# Side-chain changes in a minibinder for a Ruminococcus DUF6673 protein

The surface that the binder covered on this target, a DUF6673 domain-containing protein from Ruminococcus, was a long, mostly helical face with a hydrophobic patch toward one end and many polar side chains along the rest. All structures and outcomes here were computed, and none was tested in the laboratory.

Target sequence: MVINGVNLPDIDVADALVMERYEHAHDNVAKAMNDLQPEGKRQSELIRAQCTAVFNFFDEVFGDGTAKKVFGETVNLTTCINAYEDVIKAVNAFGSKLGSMYKSRAIAMNNNHRGKRHKQYNHYKKTLKPATK

Starting binder, 90 residues: MSLREKFKQIIAYMDLRMELATVMIILVEVIEENGPAEEAEKLYDKAEEIADEIIEKFGDEMDEEDKKSLKKARKETKELYEKYIKEKKQ

Modelled complex:
Amino acid sequence: MVINGVNLPDIDVADALVMERYEHAHDNVAKAMNDLQPEGKRQSELIRAQCTAVFNFFDEVFGDGTAKKVFGETVNLTTCINAYEDVIKAVNAFGSKLGSMYKSRAIAMNNNHRGKRHKQYNHYKKTLKPATK
Amino acid sequence: MSLREKFKQIIAYMDLRMELATVMIILVEVIEENGPAEEAEKLYDKAEEIADEIIEKFGDEMDEEDKKSLKKARKETKELYEKYIKEKKQ
Repeated sequence: MVINGVNLPDIDVADALVMERYEHAHDNVAKAMNDLQPEGKRQSELIRAQCTAVFNFFDEVFGDGTAKKVFGETVNLTTCINAYEDVIKAVNAFGSKLGSMYKSRAIAMNNNHRGKRHKQYNHYKKTLKPATK
Repeated sequence: MSLREKFKQIIAYMDLRMELATVMIILVEVIEENGPAEEAEKLYDKAEEIADEIIEKFGDEMDEEDKKSLKKARKETKELYEKYIKEKKQ
């Protein structure tokens, strides 16, 4: 994907480790924004705090040094917000989330062999409790 | 709207899109494992509730590509769910 004019790897939505990293990075952005108290801060401090949350997102998702590559020395809130949004759009657009996840599950089930799946299904039946609670 | 509020809005949008994806995956799991129709119904209803909330809160700000990806996901989920419920209740 191209983010702020920089080529970054596509996010493999079928890879559990990749998606865990993406989700965790998003949760950290949300936490940073929720923890940010605007009272008593100058506008420059608020800009830096928010941009730092985006820098950390890029480094977590794509690897150390990514934010430096994408943003250079620039600390611009508009640029950071747009780059963050573009990653989200790219993840949503790389295919239906349902379709990609269904394909990944089909591959995983085949790799676990049919015998294992049959045995697990029989065990599940014996120990089944309502899942709605 | 301030840039800080715009950023919070994008975060909230992302939260709902991730929650929708999770509910849709769990629904697919229930269907693939021939799970109870009542459980599939609850998950489908929850998925539609989240999708409606996304459109209500963010529909005016979603670009055409986002609208298209959401619409495709909802259509595929609906077709899968309706086929399963029809088969399960025969």

At the start, the binder's first helix set L3, F7, I10 and I11 against the patch around target V29, M33, I81 and Y84, then ran on to target Y102 and R105. Its third helix lay along target A93, S96 and L98. Every change below is in the binder, and each variant was built on and compared with the baseline, the best design up to that point.

## E29V

E29V weakened predicted binding. The glutamate, on the first helix, had formed a salt bridge with target R105. In a shifted pose, valine met target Y121 instead, and binder I25 reached target Y124. These nonpolar contacts apparently did not make up for the lost charge pair, and E29 stayed.

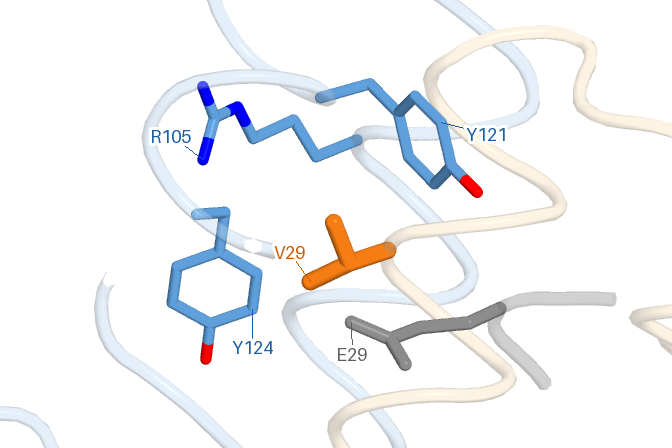
E29V near target R105, Y121 and Y124, with the old side chain in gray, the new one in orange and target residues in blue. Here and below, any dashes link polar atoms that lie close in one sampled model; the text goes by what most predictions agree on, which may be fewer bonds.

## I11F + E32R

Predicted affinity fell sharply with I11F + E32R, and the complex could not be modelled reliably. I11 had nestled against target V29, A30 and M33, where a phenyl ring may be too bulky. E32 had grazed target Y102, R105 and M109, so arginine there could have been repelled by R105. Either change might have been responsible, and neither was kept.

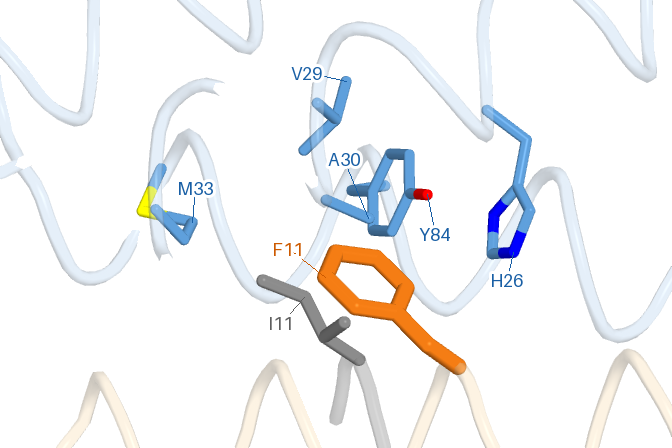
I11F beside target V29, A30, M33 and Y84.

## R4S + I11F

R4S + I11F also made predicted binding much weaker, leaving no trustworthy placement of the binder. R4 had hydrogen-bonded to the backbone of target L36 and lain against target P38 and Q50, a long reach for serine. The recurrence of I11F cast suspicion on the ring, though it was never tested alone. Both changes were dropped.

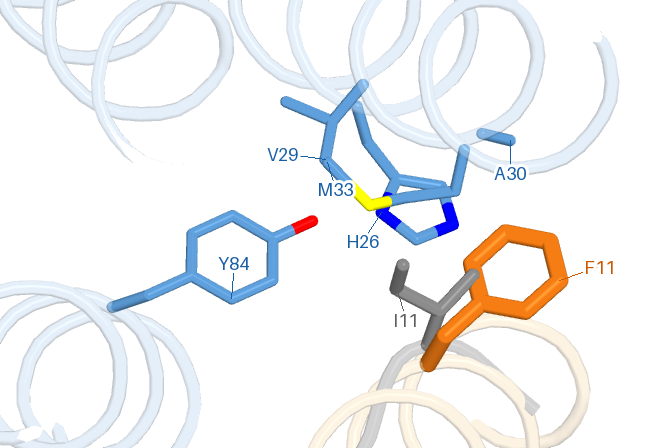
I11F among target H26, V29, A30 and M33.

## E39K

With E39K, predicted affinity was about the same. Neither side chain at this second-helix position held a lasting contact with the target, which probably explains why charge reversal was tolerated. The pose moved, bringing binder I11 to target Y84 and binder E32 to target A106 and H113, while binder I25 left target M101. The baseline stood.

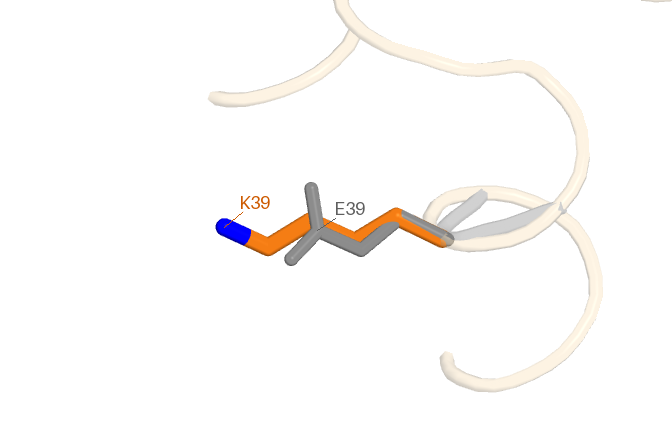
E39K, with the old binder laid onto the new pose and no target residue close enough to draw.

## V28I

V28I made little difference to predicted binding. Both side chains rested against target Y102, so the extra carbon found no new partner. As the pose shifted, binder D66 met target K89 and binder E76 hydrogen-bonded to target S100, but binder I25 lost target M101. Valine was retained.

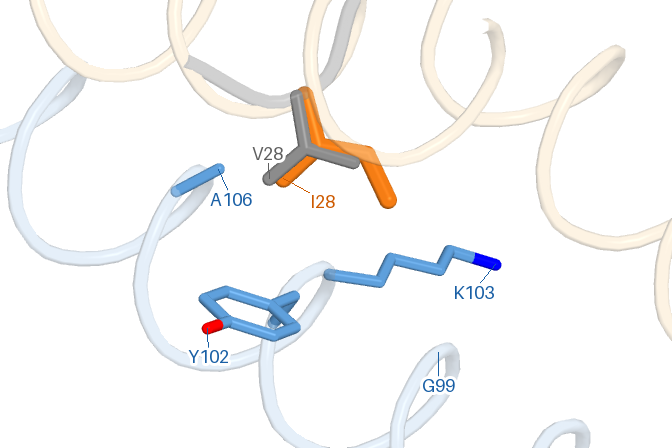
V28I next to target G99, Y102, K103 and A106.

## M14G

Predicted affinity increased with M14G. Methionine had lain against target Y22, H26 and I88, whereas glycine only brushed the last two. The binder resettled: its I11 gained a backbone hydrogen bond to target H26 and a contact with target Y84, and its M18 reached target Y22, although its I25 left target M101. Glycine usually destabilizes a helix, but removing the side chain here may have let the neighbors sit closer. This variant became the baseline.

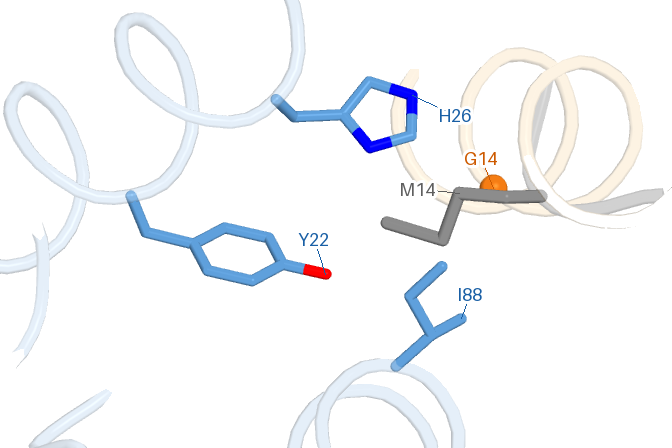
M14G facing target Y22, H26 and I88.

## M18F + E32P

M18F + E32P decreased predicted affinity. The flexible M18 had spanned target Y22, E23 and H26, but in an altered pose the rigid ring kept only E23. Proline gave up the salt bridge that E32 now made with target R105, and may also have distorted the first helix. Both losses were plausible causes, and the pair was discarded.

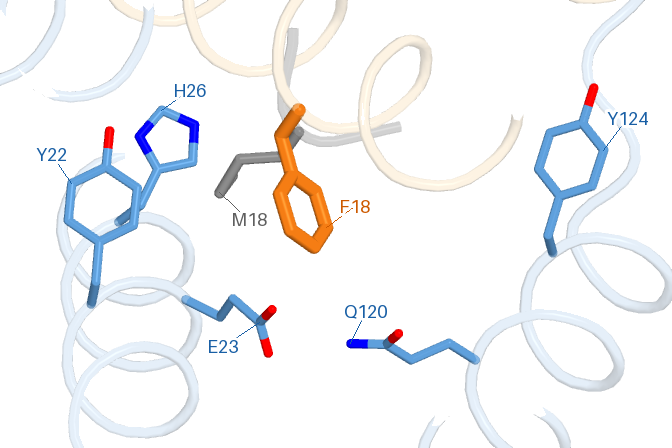
M18F near target Y22, E23 and H26.

## E33T

Predicted binding was essentially unchanged by E33T. The glutamate had only skimmed target R114, and threonine had no consistent partner, so little seemed to be at stake. Binder I25 regained target M101 without evident benefit, and the change was not adopted.

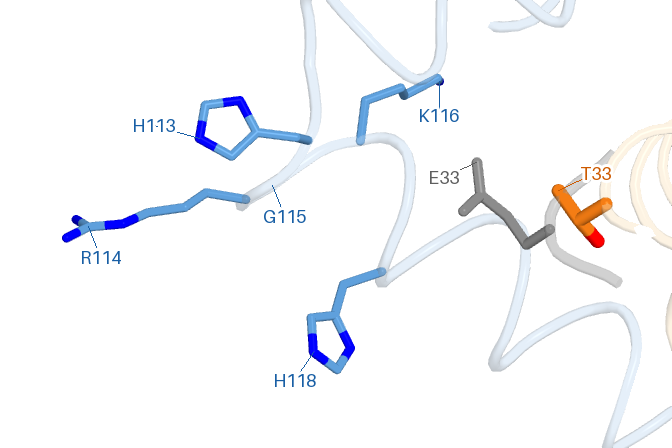
E33T near target H113, R114 and K116.

## I11V + E76N

I11V + E76N strengthened predicted binding. Valine kept the backbone hydrogen bond to target H26 and the contacts with target A30 and Y84, while releasing target V29 and M33. On the third helix, E76 had hardly reached target S96 and G99; asparagine, whose amide can both donate and accept, settled against target S100 and hydrogen-bonded to it.

Binder K83 and Y84 also gained target I107 and N110, respectively, while binder R4 lost its bond to target L36 and binder K6 left target I81. Closer engagement of the third helix could explain the gain, but the two changes were not separated. Both entered the baseline.

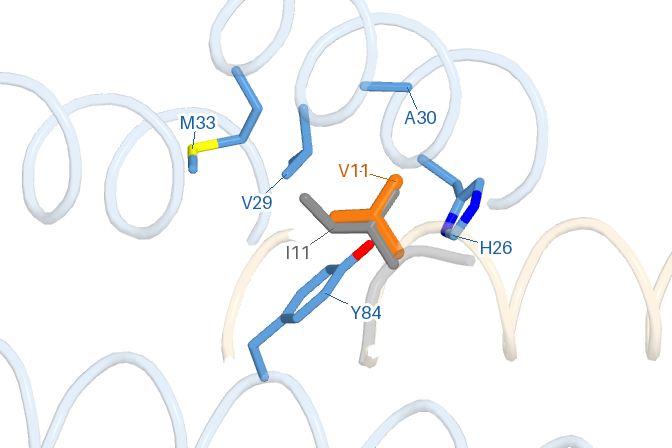
I11V beside target H26, A30, M33 and Y84.

## F7T + A73I

A large drop in predicted affinity followed F7T + A73I, with no dependable model of the complex. F7 had filled a hollow lined by target V29, M33, Q50, V54, I81 and Y84, which a small polar threonine would leave largely empty. A73 had been just within reach of target S96, where isoleucine might crowd. Losing the ring seemed the likelier cause, though this was unproven, and both were rejected.

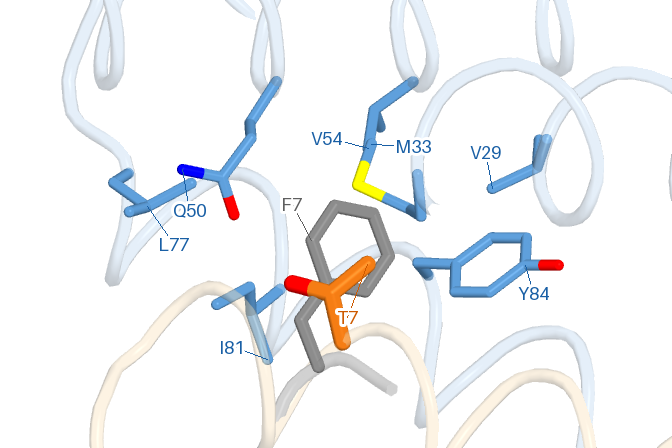
F7T amid target V29, M33, Q50, V54, I81 and Y84.

## I10V + E33M

I10V + E33M left predicted affinity roughly level. Valine preserved the contacts of I10 with target Y84 and E85, suggesting that the smaller side chain was enough. Position 33 exchanged a marginal contact with target H113 for one between methionine and target Y121, while binder K8 lost target M33. Neither change was carried forward.

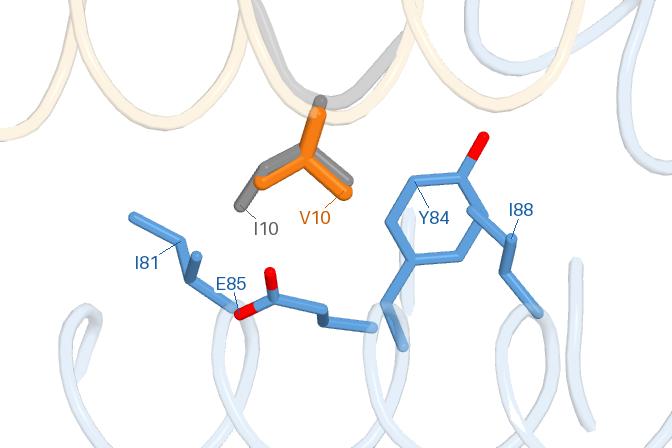
I10V beside target I81, Y84, E85 and I88.

## E79Q

Predicted binding held steady with E79Q. The third-helix salt bridge to target K103 became a hydrogen bond to the same lysine, so a neutral acceptor appeared to serve about as well as a charged one. The baseline kept E79.

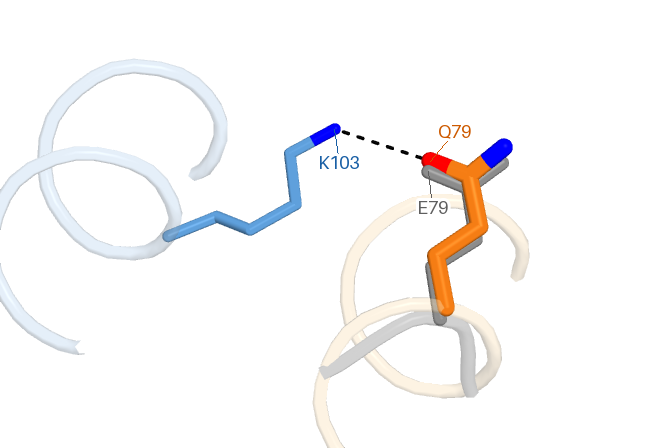
E79Q opposite target K103.

## V11T + E79R

V11T + E79R greatly reduced predicted affinity, and the binder's position became uncertain. Threonine resembles valine in shape but would bring a hydroxyl into the nonpolar contact with target A30 and Y84. Arginine would replace the salt bridge to target K103 with like charges. Either could have done the damage, and both were set aside.

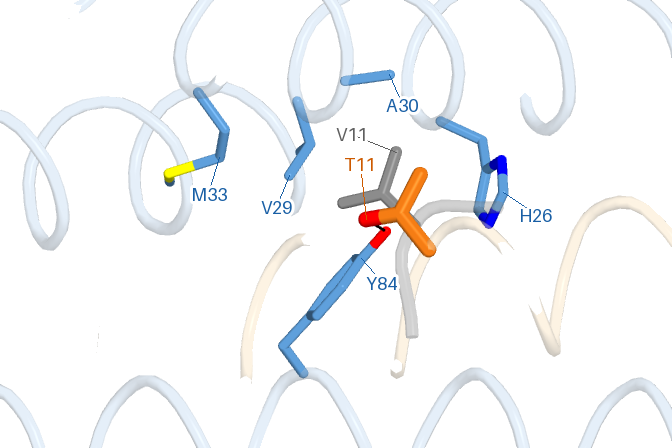
V11T near target H26, A30 and Y84.

## L3Y + I25F

Predicted binding was weaker with L3Y + I25F. Tyrosine kept the contacts of L3 with target L77 and I81 and added target T78. Phenylalanine leaned on target Y102, which I25 had scarcely reached. These added contacts did not explain the decrease, and the aliphatic residues remained.

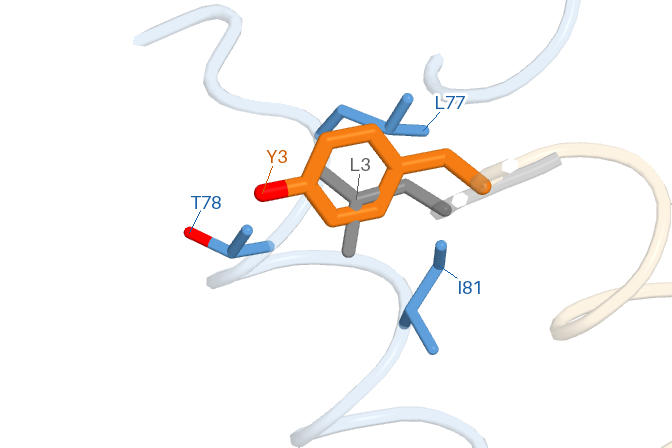
L3Y beside target L77, T78 and I81.

## R17I

R17I made predicted binding far weaker. Isoleucine still touched target N92, as arginine had, but the pose changed. Binder Y13 gained a hydrogen bond to N92, while binder N76 lost its bond to target S100, and binder E32 and K72 left target A106 and S96, respectively. The long, polar arginine may have suited this spot better than a branched hydrophobe and helped keep both helices aligned. It was retained.

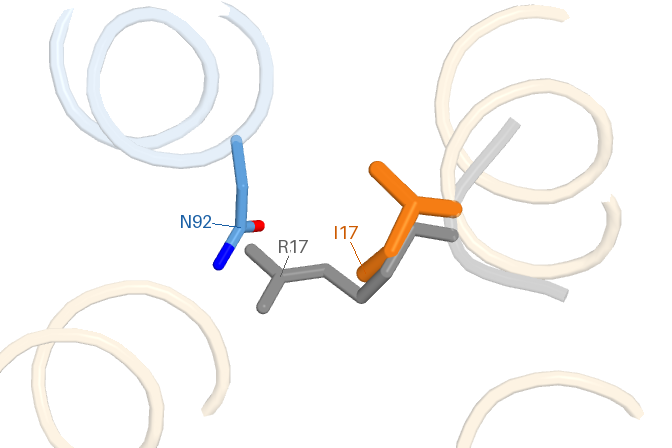
R17I next to target N92.

## D63P + E79A

Predicted affinity decreased steeply with D63P + E79A. In the loop before the third helix, proline still touched target K89 but lost the salt bridge D63 had made, and alanine gave up the one to target K103. The binder shifted, and its E32, K72 and L80 parted from target M109, S96 and A106, respectively. Leaving both lysines unpaired probably hurt, although proline could also have strained the loop. The pair was dropped.

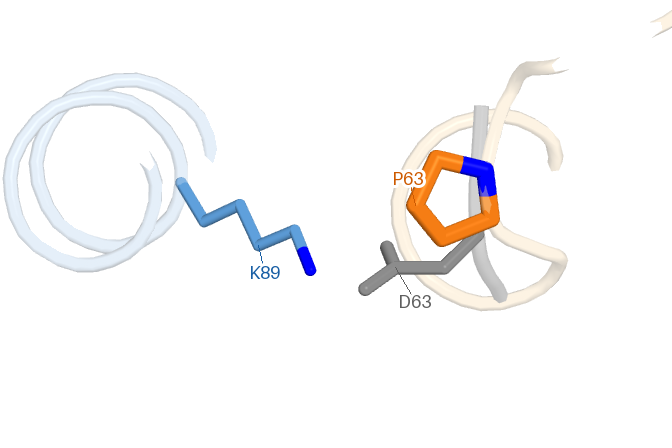
D63P next to target K89.

## A21Q + K83F

A21Q + K83F increased predicted affinity. A21 had made no persistent contact, but glutamine reached target G95 and hydrogen-bonded to its backbone, which glycine leaves accessible. Phenylalanine kept the contact of K83 with target I107, offering it a more hydrophobic partner, and extended to target N110. Binder M24 gained target G99 and binder N76 bonded to the backbone of target S96, while binder L80 left target A106 and binder D66 approached the like-charged target E85. Either change could have driven the gain, and both were kept.

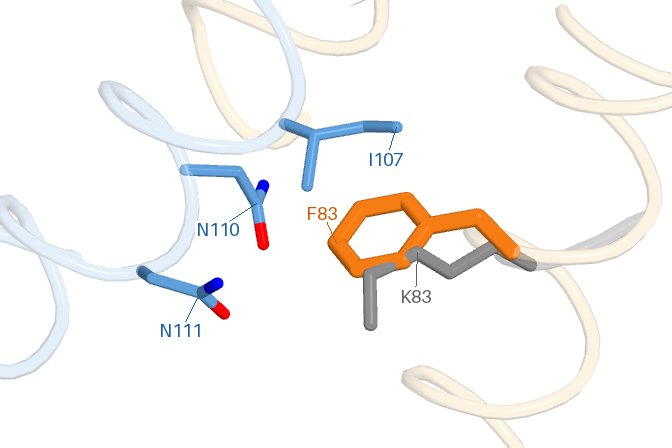
K83F against target I107, N110 and N111.

## The final design and what the target favors

The best design carried I11V + M14G + A21Q + E76N + K83F. Its interface was modelled with confidence, and its predicted binding was much stronger than that of the starting binder.

Final binder: MSLREKFKQIVAYGDLRMELQTVMIILVEVIEENGPAEEAEKLYDKAEEIADEIIEKFGDEMDEEDKKSLKKARKNTKELYEFYIKEKKQ

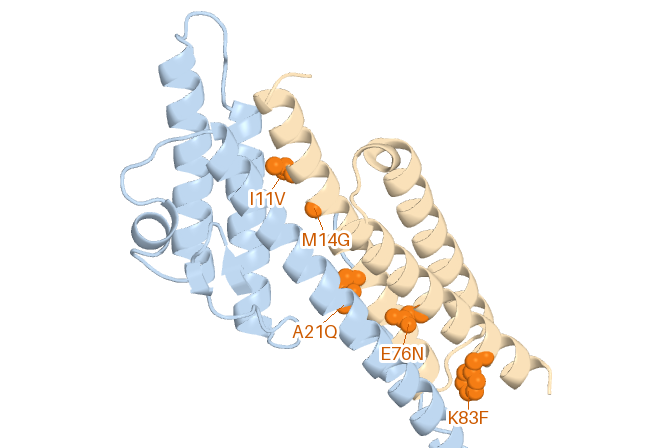
The whole final complex, with the target in pale blue, the binder in pale orange and side chains that differ from the start as orange spheres.

At the hydrophobic end, the predictions favored phenylalanine at binder position 7 in the hollow around target M33, I81 and Y84, flanked by aliphatic residues at 3, 10 and 11. Near target Y22 and H26, they favored glycine over methionine at binder position 14, with flexible M18 alongside. Binder R17 was preferred to isoleucine against target N92.

Farther along, the favored designs placed amides at binder positions 21 and 76, toward target G95 and S100, and an aromatic ring at 83 against target I107, though each arrived with another change. Acidic binder residues 32, 63 and 79 paired with target R105, K89 and K103, and glutamine also served at 79. Binder E29 was preferred to valine, whereas the changes tried at 10, 28, 33 and 39 mattered little.

The predictions argued against stripping polar partners from those basic target residues or facing them with arginine. They also disfavored variants with threonine at binder position 7, a ring or hydroxyl at 11, rings at 3, 18 or 25, or proline at 32 or 63, although all of these warnings came from paired changes.